The starting design is a nanobody that lies across the helices and strands of its target, a type II toxin-antitoxin system RelE/ParE family toxin from Chloroflexota.

Target sequence: MPTYEVLLRRRAEKQLDRVPYADHLRIVQALLALQDEPRPAGCRKLFDAIYRIRVGAYRIVYKVDDEKKQVVVGKIARRREDTYKGIGGLFQ

Starting nanobody: DVQLQASGGGSVQAGGSLRLSCVASQNIDRFLYMGWYRQVPGSQRERVALIAYEYTEYAGSVEGRFTISRDNAKNSIYLQMNNLKPEDSAVYYCRATQRGSYWGQGTQVTVSS

In silico complex, binder last:
Amino acid sequence: MPTYEVLLRRRAEKQLDRVPYADHLRIVQALLALQDEPRPAGCRKLFDAIYRIRVGAYRIVYKVDDEKKQVVVGKIARRREDTYKGIGGLFQ
Amino acid sequence: DVQLQASGGGSVQAGGSLRLSCVASQNIDRFLYMGWYRQVPGSQRERVALIAYEYTEYAGSVEGRFTISRDNAKNSIYLQMNNLKPEDSAVYYCRATQRGSYWGQGTQVTVSS
Repeated sequence: MPTYEVLLRRRAEKQLDRVPYADHLRIVQALLALQDEPRPAGCRKLFDAIYRIRVGAYRIVYKVDDEKKQVVVGKIARRREDTYKGIGGLFQ
Repeated sequence: DVQLQASGGGSVQAGGSLRLSCVASQNIDRFLYMGWYRQVPGSQRERVALIAYEYTEYAGSVEGRFTISRDNAKNSIYLQMNNLKPEDSAVYYCRATQRGSYWGQGTQVTVSS
């Protein structure tokens, strides 16, 4: 029954606003699915409690807090713009 | 700061209908998602329906009977509840999520046999 709360950091919120209409719904659906399963099949653990999922050409980087039942999305970016430098700072 | 005001609860006989409304103090297009939750005494609050842009989702127990909708011009979401059953009786809360989570005050729905 318990589900996770999915929250967007400011960077991720702005990145979602820039996603083209054709990809926008797929990304929103993937974010909402994290409420019920924060570590879906095909997710990749980057380090600590930080994970990445792929949605078409996009990568979504998020942090999971199992105690608070929260998923905090730090980055939504295209594969070619997908760099892991500074990932720890996305959630500070 | 975001304020949410839920209304439209009441008493109805089984098989009846009610429509809940939730008005936000700011543009609702800023939220990742909004939704309706319900709680009966002694239980955890459960998600009933969720709307995010064009996407909607329902708890299995209400699918086909409840419809969530949004009106950006009125900064509102709604929950149309048809074919109500006694097990739908609960306090219903609206919620909005962006960088934080915001809750409205509850509105009581009571369905009698």

Numbering runs sequentially along each chain, without an antibody scheme. Every structure and every verdict on binding here is a computational prediction, not a measurement.

In CDR1, binder L32 rests against target V6 and L8, and binder Y33 against target L32. In CDR2, Y53 and Y55 cover a target helix at H24, V28, Q29 and L32, while framework R47 hydrogen-bonds to target Q35. CDR3 is more polar: R95 and S101 engage target E5, Q98 pairs backbone to backbone with target L8, and both Q98 and R99 reach target E13. Each round edits the running best, initially this design.

Round 1 tries Y33P/R95S/G100I, and predicted affinity is lower. The model no longer settles on a placement for the binder. Proline replaces the ring that met target L32, serine cannot keep the salt bridge to target E5, and isoleucine adds bulk near target L7. Any of these could be responsible.

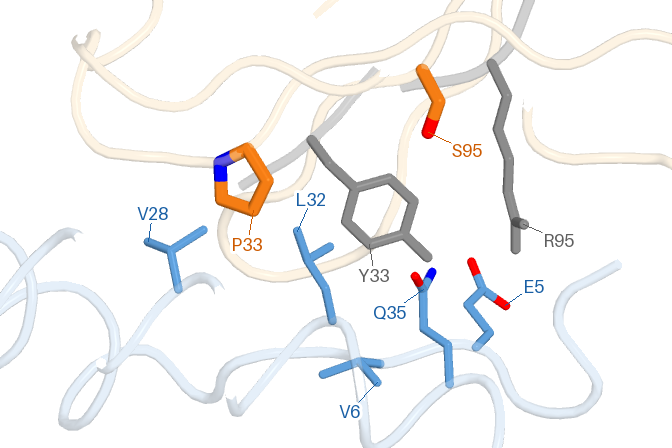
Y33P and R95S near target E5, L32 and Q35, with old side chains gray, new ones orange and target residues blue. In every panel, a dashed line is a polar contact in that particular model; the description keeps to bonds found in a majority of the models.

With Q98S in round 2, predicted affinity is essentially unchanged. Serine gives up glutamine's contacts with target E13 but keeps the backbone hydrogen bond to target L8, suggesting that the long side chain is dispensable. The starting design remains the running best.

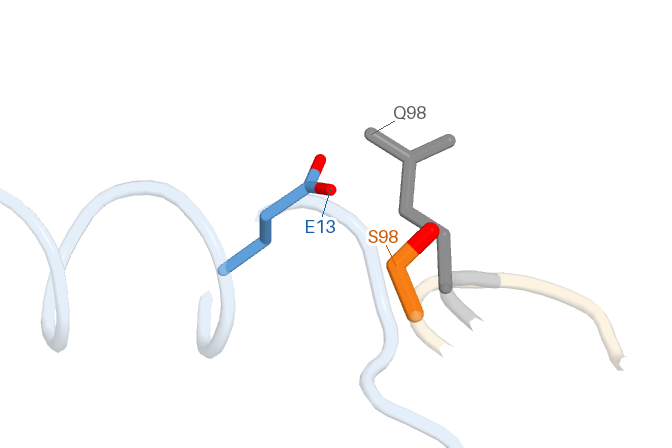
Q98S beside target E13.

Round 3 makes L32Y/Q98S, and predicted affinity is higher. Binder Y32 lies against target L8, L16 and L31 and hydrogen-bonds to the backbone of target V6. Tyrosine suits such a site, offering a broad nonpolar ring with a polar tip. Binder S98 now bonds to target E13, although binder R99 loses its salt bridge there. Since Q98S alone was neutral, the tyrosine probably supplies the gain. Both edits carry forward.

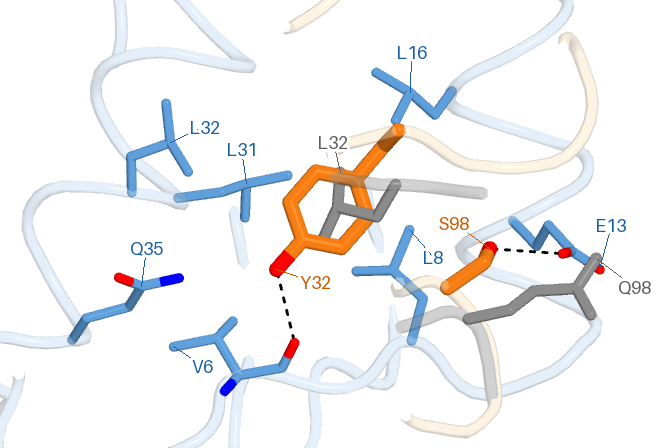
L32Y and Q98S with target V6, L8, E13, L16 and L31.

After R30S/Y32L/S98K in round 4, the design is far less likely to bind, by the model, and has no reliable placement. It gives up the tyrosine, puts a long cation where serine bonded to target E13, and shortens an arginine that only grazed E13. Their effects cannot be separated.

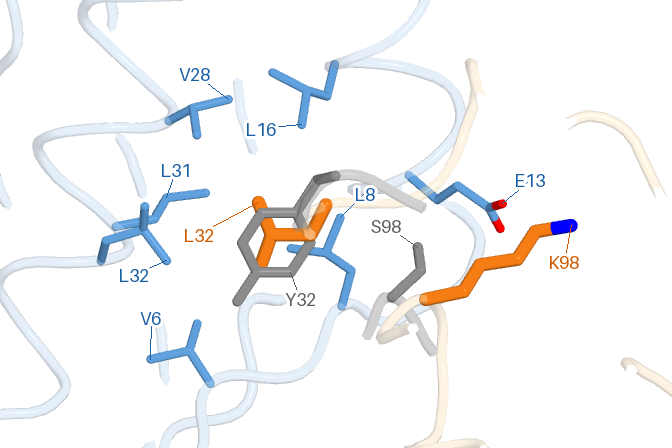
Y32L and S98K among target V6, L8, E13 and L16.

Round 5 tests Y32S alone, and predicted affinity is much lower. No dependable complex emerges. Serine retains a hydroxyl, but is presumably too short to reach the backbone of target V6 or fill the space among target L8, L16 and L31.

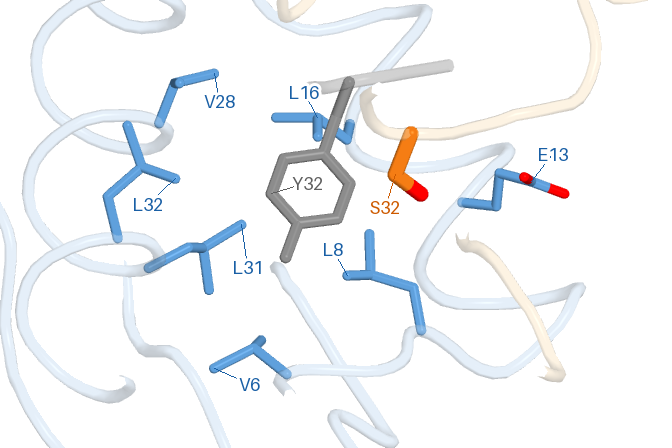
Y32S facing target V6, L8, L16 and L31.

Y32V/Y55R, in round 6, leaves the design much less likely to bind, by the model. Its position on the target becomes uncertain. Valine lacks the reach and hydroxyl of binder Y32, while arginine brings charge to where binder Y55 covered target L25, Q29 and L32. Losing Y32 may be enough, given round 5.

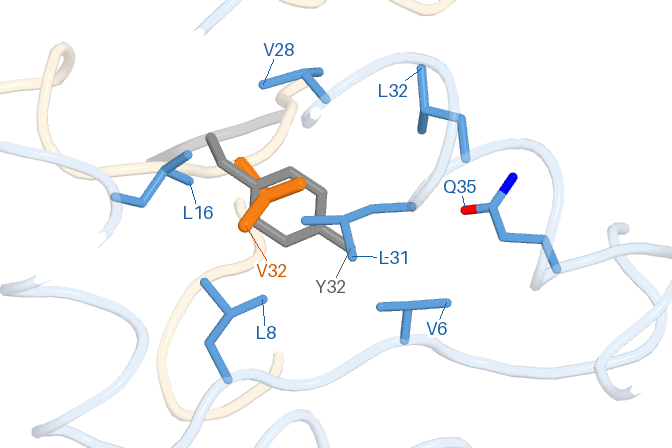
Y32V near target V6, L8, L16 and L31.

Round 7 combines R30S/Y32L/Y53R, and predicted affinity is far lower. Again the model cannot place the binder with confidence. The Y32 anchor goes together with the ring that covered target H24 and V28, so this says little about arginine at binder position 53 by itself.

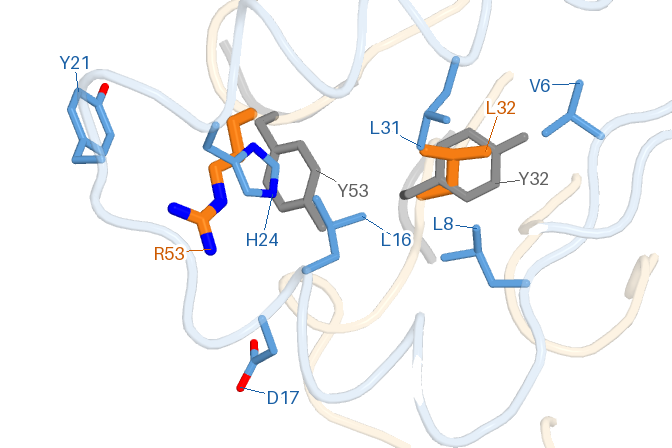
Y32L and Y53R with target V6, L8, Y21 and H24.

In round 8, Y53R alone makes the design more likely to bind, by the model. Arginine drops the contact with target V28 but lies along target H24 and hydrogen-bonds to it, and binder Y33 gains a bond to target Q35. A long side chain ending in hydrogen-bond donors seems to suit this more polar end of the helix. The edit is kept, and it points to R30S, Y32L or both as the trouble in round 7.

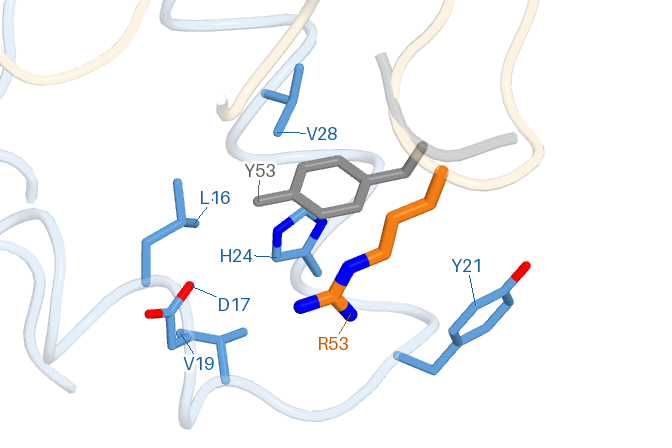
Y53R beside target Y21, H24 and V28.

Round 9 introduces G100L, and predicted affinity is lower. Leucine only brushes target L7, as glycine did, and binder Y32 even adds contact with target V6. The contacts do not explain the decline; the loop may need glycine's backbone freedom.

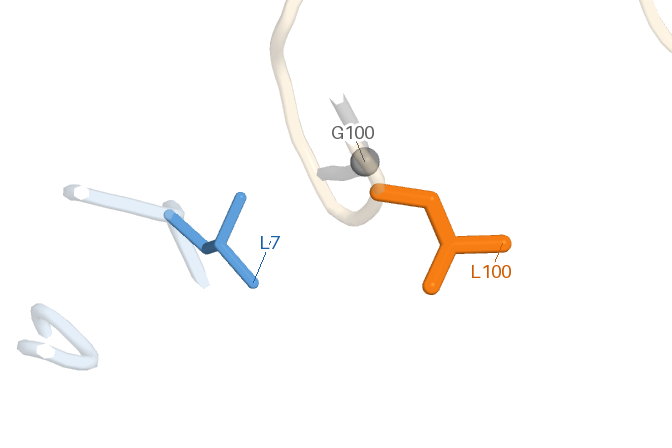
G100L next to target L7.

For Y32F/Y33H/L50F in round 10, predicted affinity is much lower. The binder has no well-defined placement. Phenylalanine at 32 keeps the ring but cannot bond to the backbone of target V6, and the other edits alter side chains that touched target L32. The hydroxyl may matter, but this round does not isolate it.

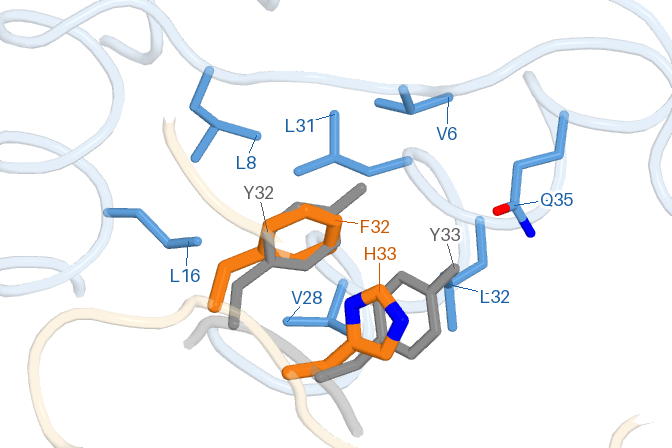
Y32F and Y33H near target V6, L8, L32 and Q35.

Round 11 brings Y32L/E54D/S98Q, and the design is far less likely to bind, by the model. No trustworthy complex forms. Binder positions 32 and 98 revert to their starting residues, and the acid that bonded to target Y21 is shortened. The loss of Y32 is the leading suspect, since every variant removing it has fared badly.

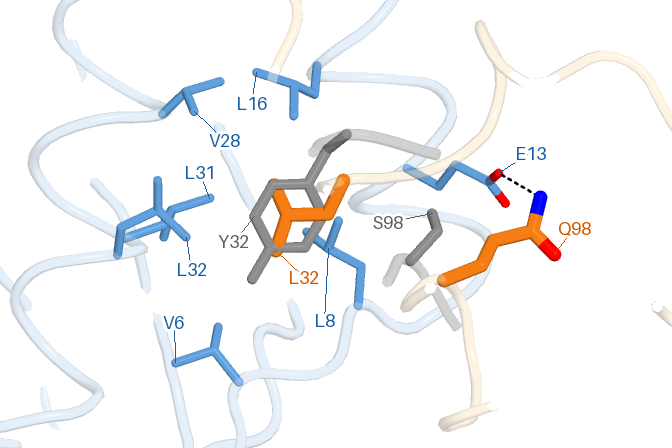
Y32L and S98Q with target V6, L8, E13 and L16.

With Y33L in round 12, predicted affinity is higher. Leucine keeps the contact with target L32 while giving up the hydrogen bond to target Q35. Elsewhere, binder R47 gains a salt bridge to target D36 and binder A52 meets target V28, though binder Y32 loses target L31 and binder S101 loses target E5. The smaller side chain may let the helix sit more snugly. This becomes the running best.

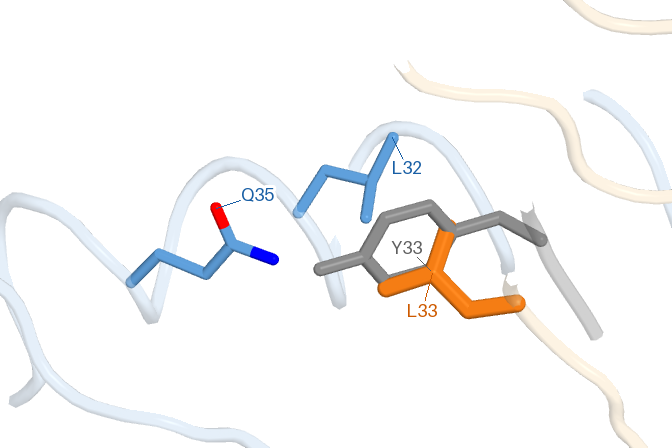
Y33L beside target L32 and Q35.

Round 13 tries Y55V, and predicted affinity stays about level. Valine keeps target L25 and Q29 and trades target L32 for V28, while binder E57 comes against target L32. A compact nonpolar side chain apparently serves as well as the ring. The edit is not adopted.

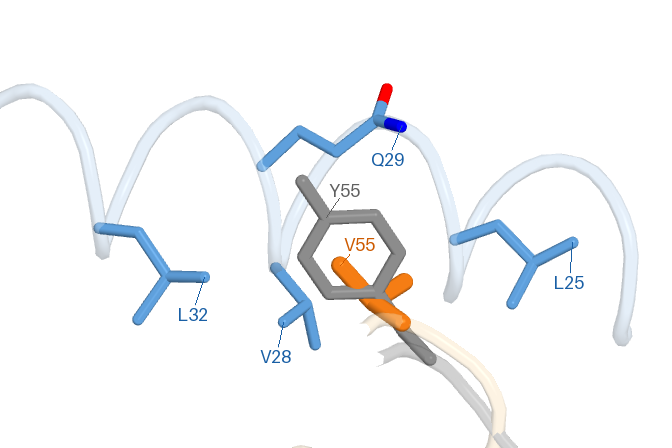
Y55V against target L25, V28, Q29 and L32.

E54D/Y55V/E57R, in round 14, makes the design more likely to bind, by the model. Binder D54 preserves the hydrogen bond to target Y21, V55 sits as in round 13, and R57 leans on target L32, which glutamate scarcely reached in the running best. Binder R53 also meets target Y21, R47 meets target T3, and S101 regains target E5. Valine alone was neutral, so the gain probably involves D54, R57 or the combination. All three carry forward.

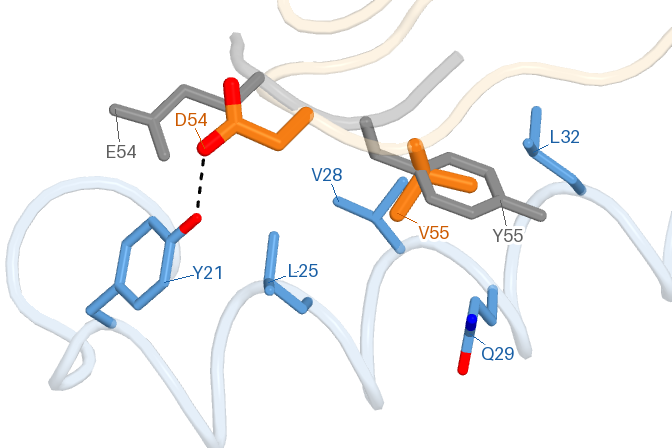
Y55V and E54D with target Y21, L25, V28 and Q29.

Round 15 makes V55D/R95K, and predicted affinity is far lower. Binder K95 keeps the salt bridge to target E5, but D55 retains only target L25, losing V28 and Q29. Binder D54 and R47 also lose close contact with target Y21 and T3, respectively. Placing a carboxylate on a largely nonpolar surface is the likelier cause, though lysine may contribute.

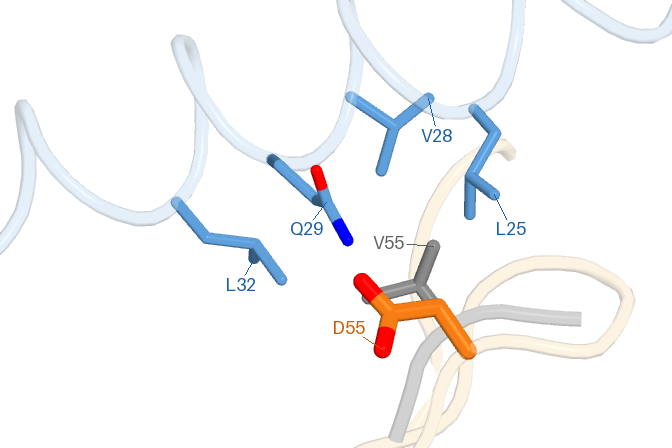
V55D facing target L25, V28 and Q29.

After A52I/D54N/S101L in round 16, the design is much less likely to bind, by the model, which finds no convincing placement. Isoleucine adds bulk against target V28, asparagine removes the charge beside target Y21, and leucine cannot donate serine's hydrogen bond to target E5. No single edit can be blamed.

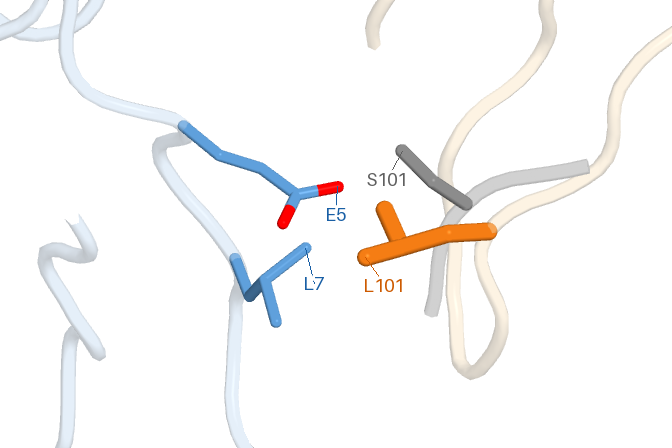
S101L near target E5 and L7, with the variant laid onto the earlier design's pose.

Round 17 tests A52L alone, and predicted affinity is much lower. The binder again lacks a settled position. Alanine already touched target V28, so leucine probably finds too little room, and isoleucine may have met the same problem.

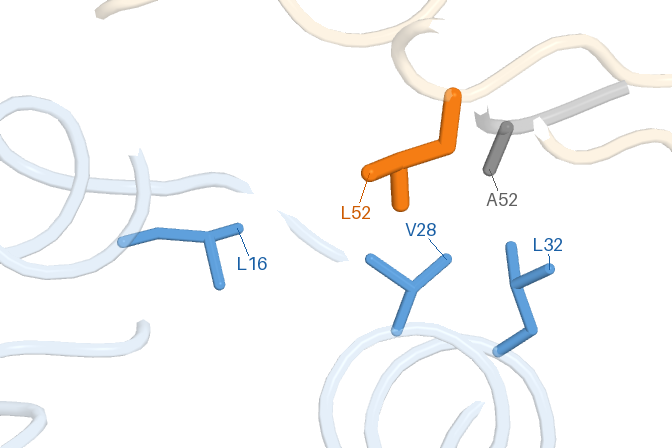
A52L near target L16, V28 and L32.

With A52G/S98N in round 18, predicted affinity is far lower. Glycine makes no lasting target contact, and asparagine keeps the backbone bond to target L8 but loses target E13. Binder R53 leaves target Y21, while V55 gains target L32. Losing alanine's methyl group may leave a gap, though S98N could share the blame.

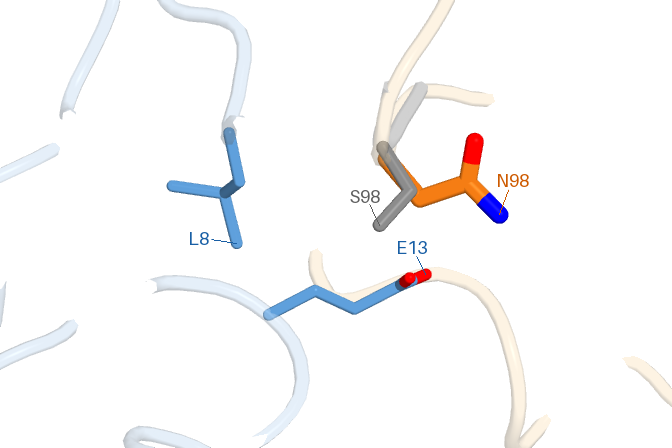
S98N beside target L8 and E13.

The overall best is the round 14 design, carrying L32Y/Y33L/Y53R/E54D/Y55V/E57R/Q98S. Its interface is confidently modelled, and its predicted affinity is much higher than at the start.

Final nanobody: DVQLQASGGGSVQAGGSLRLSCVASQNIDRFYLMGWYRQVPGSQRERVALIARDVTRYAGSVEGRFTISRDNAKNSIYLQMNNLKPEDSAVYYCRATSRGSYWGQGTQVTVSS

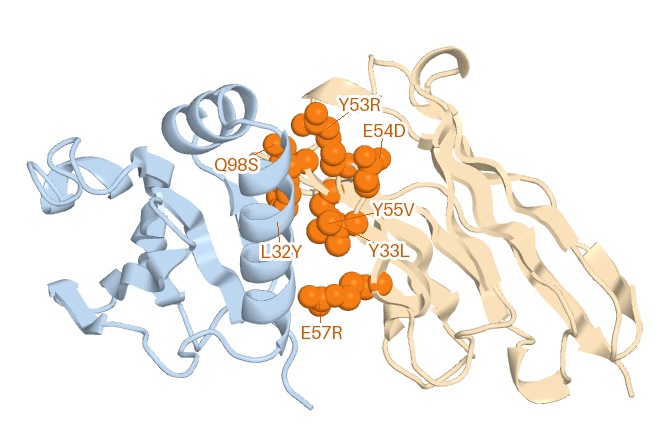
The whole final complex, with the target pale blue, the binder pale orange and side chains that differ from the start as orange spheres.

For this target, the predictions favor a tyrosine at binder position 32, filling the nonpolar site around target L8 and L31 and bonding to the backbone of target V6. Along the helix, they favor modest nonpolar side chains: leucine at 33 against target L32, alanine at 52 against target V28, and valine or tyrosine at 55 over target L25 and Q29.

Around that core, the favored design uses polar residues. Binder R53 and D54 meet target H24 and Y21, R57 leans on target L32, and R47 reaches target Q35 and D36. In CDR3, R95 and S101 engage target E5, while S98 bonds to target E13 and the backbone of target L8. The predictions argue against shrinking binder Y32 or enlarging A52 or G100 and, less certainly because other edits came along, against glycine at 52 or an acid at 55.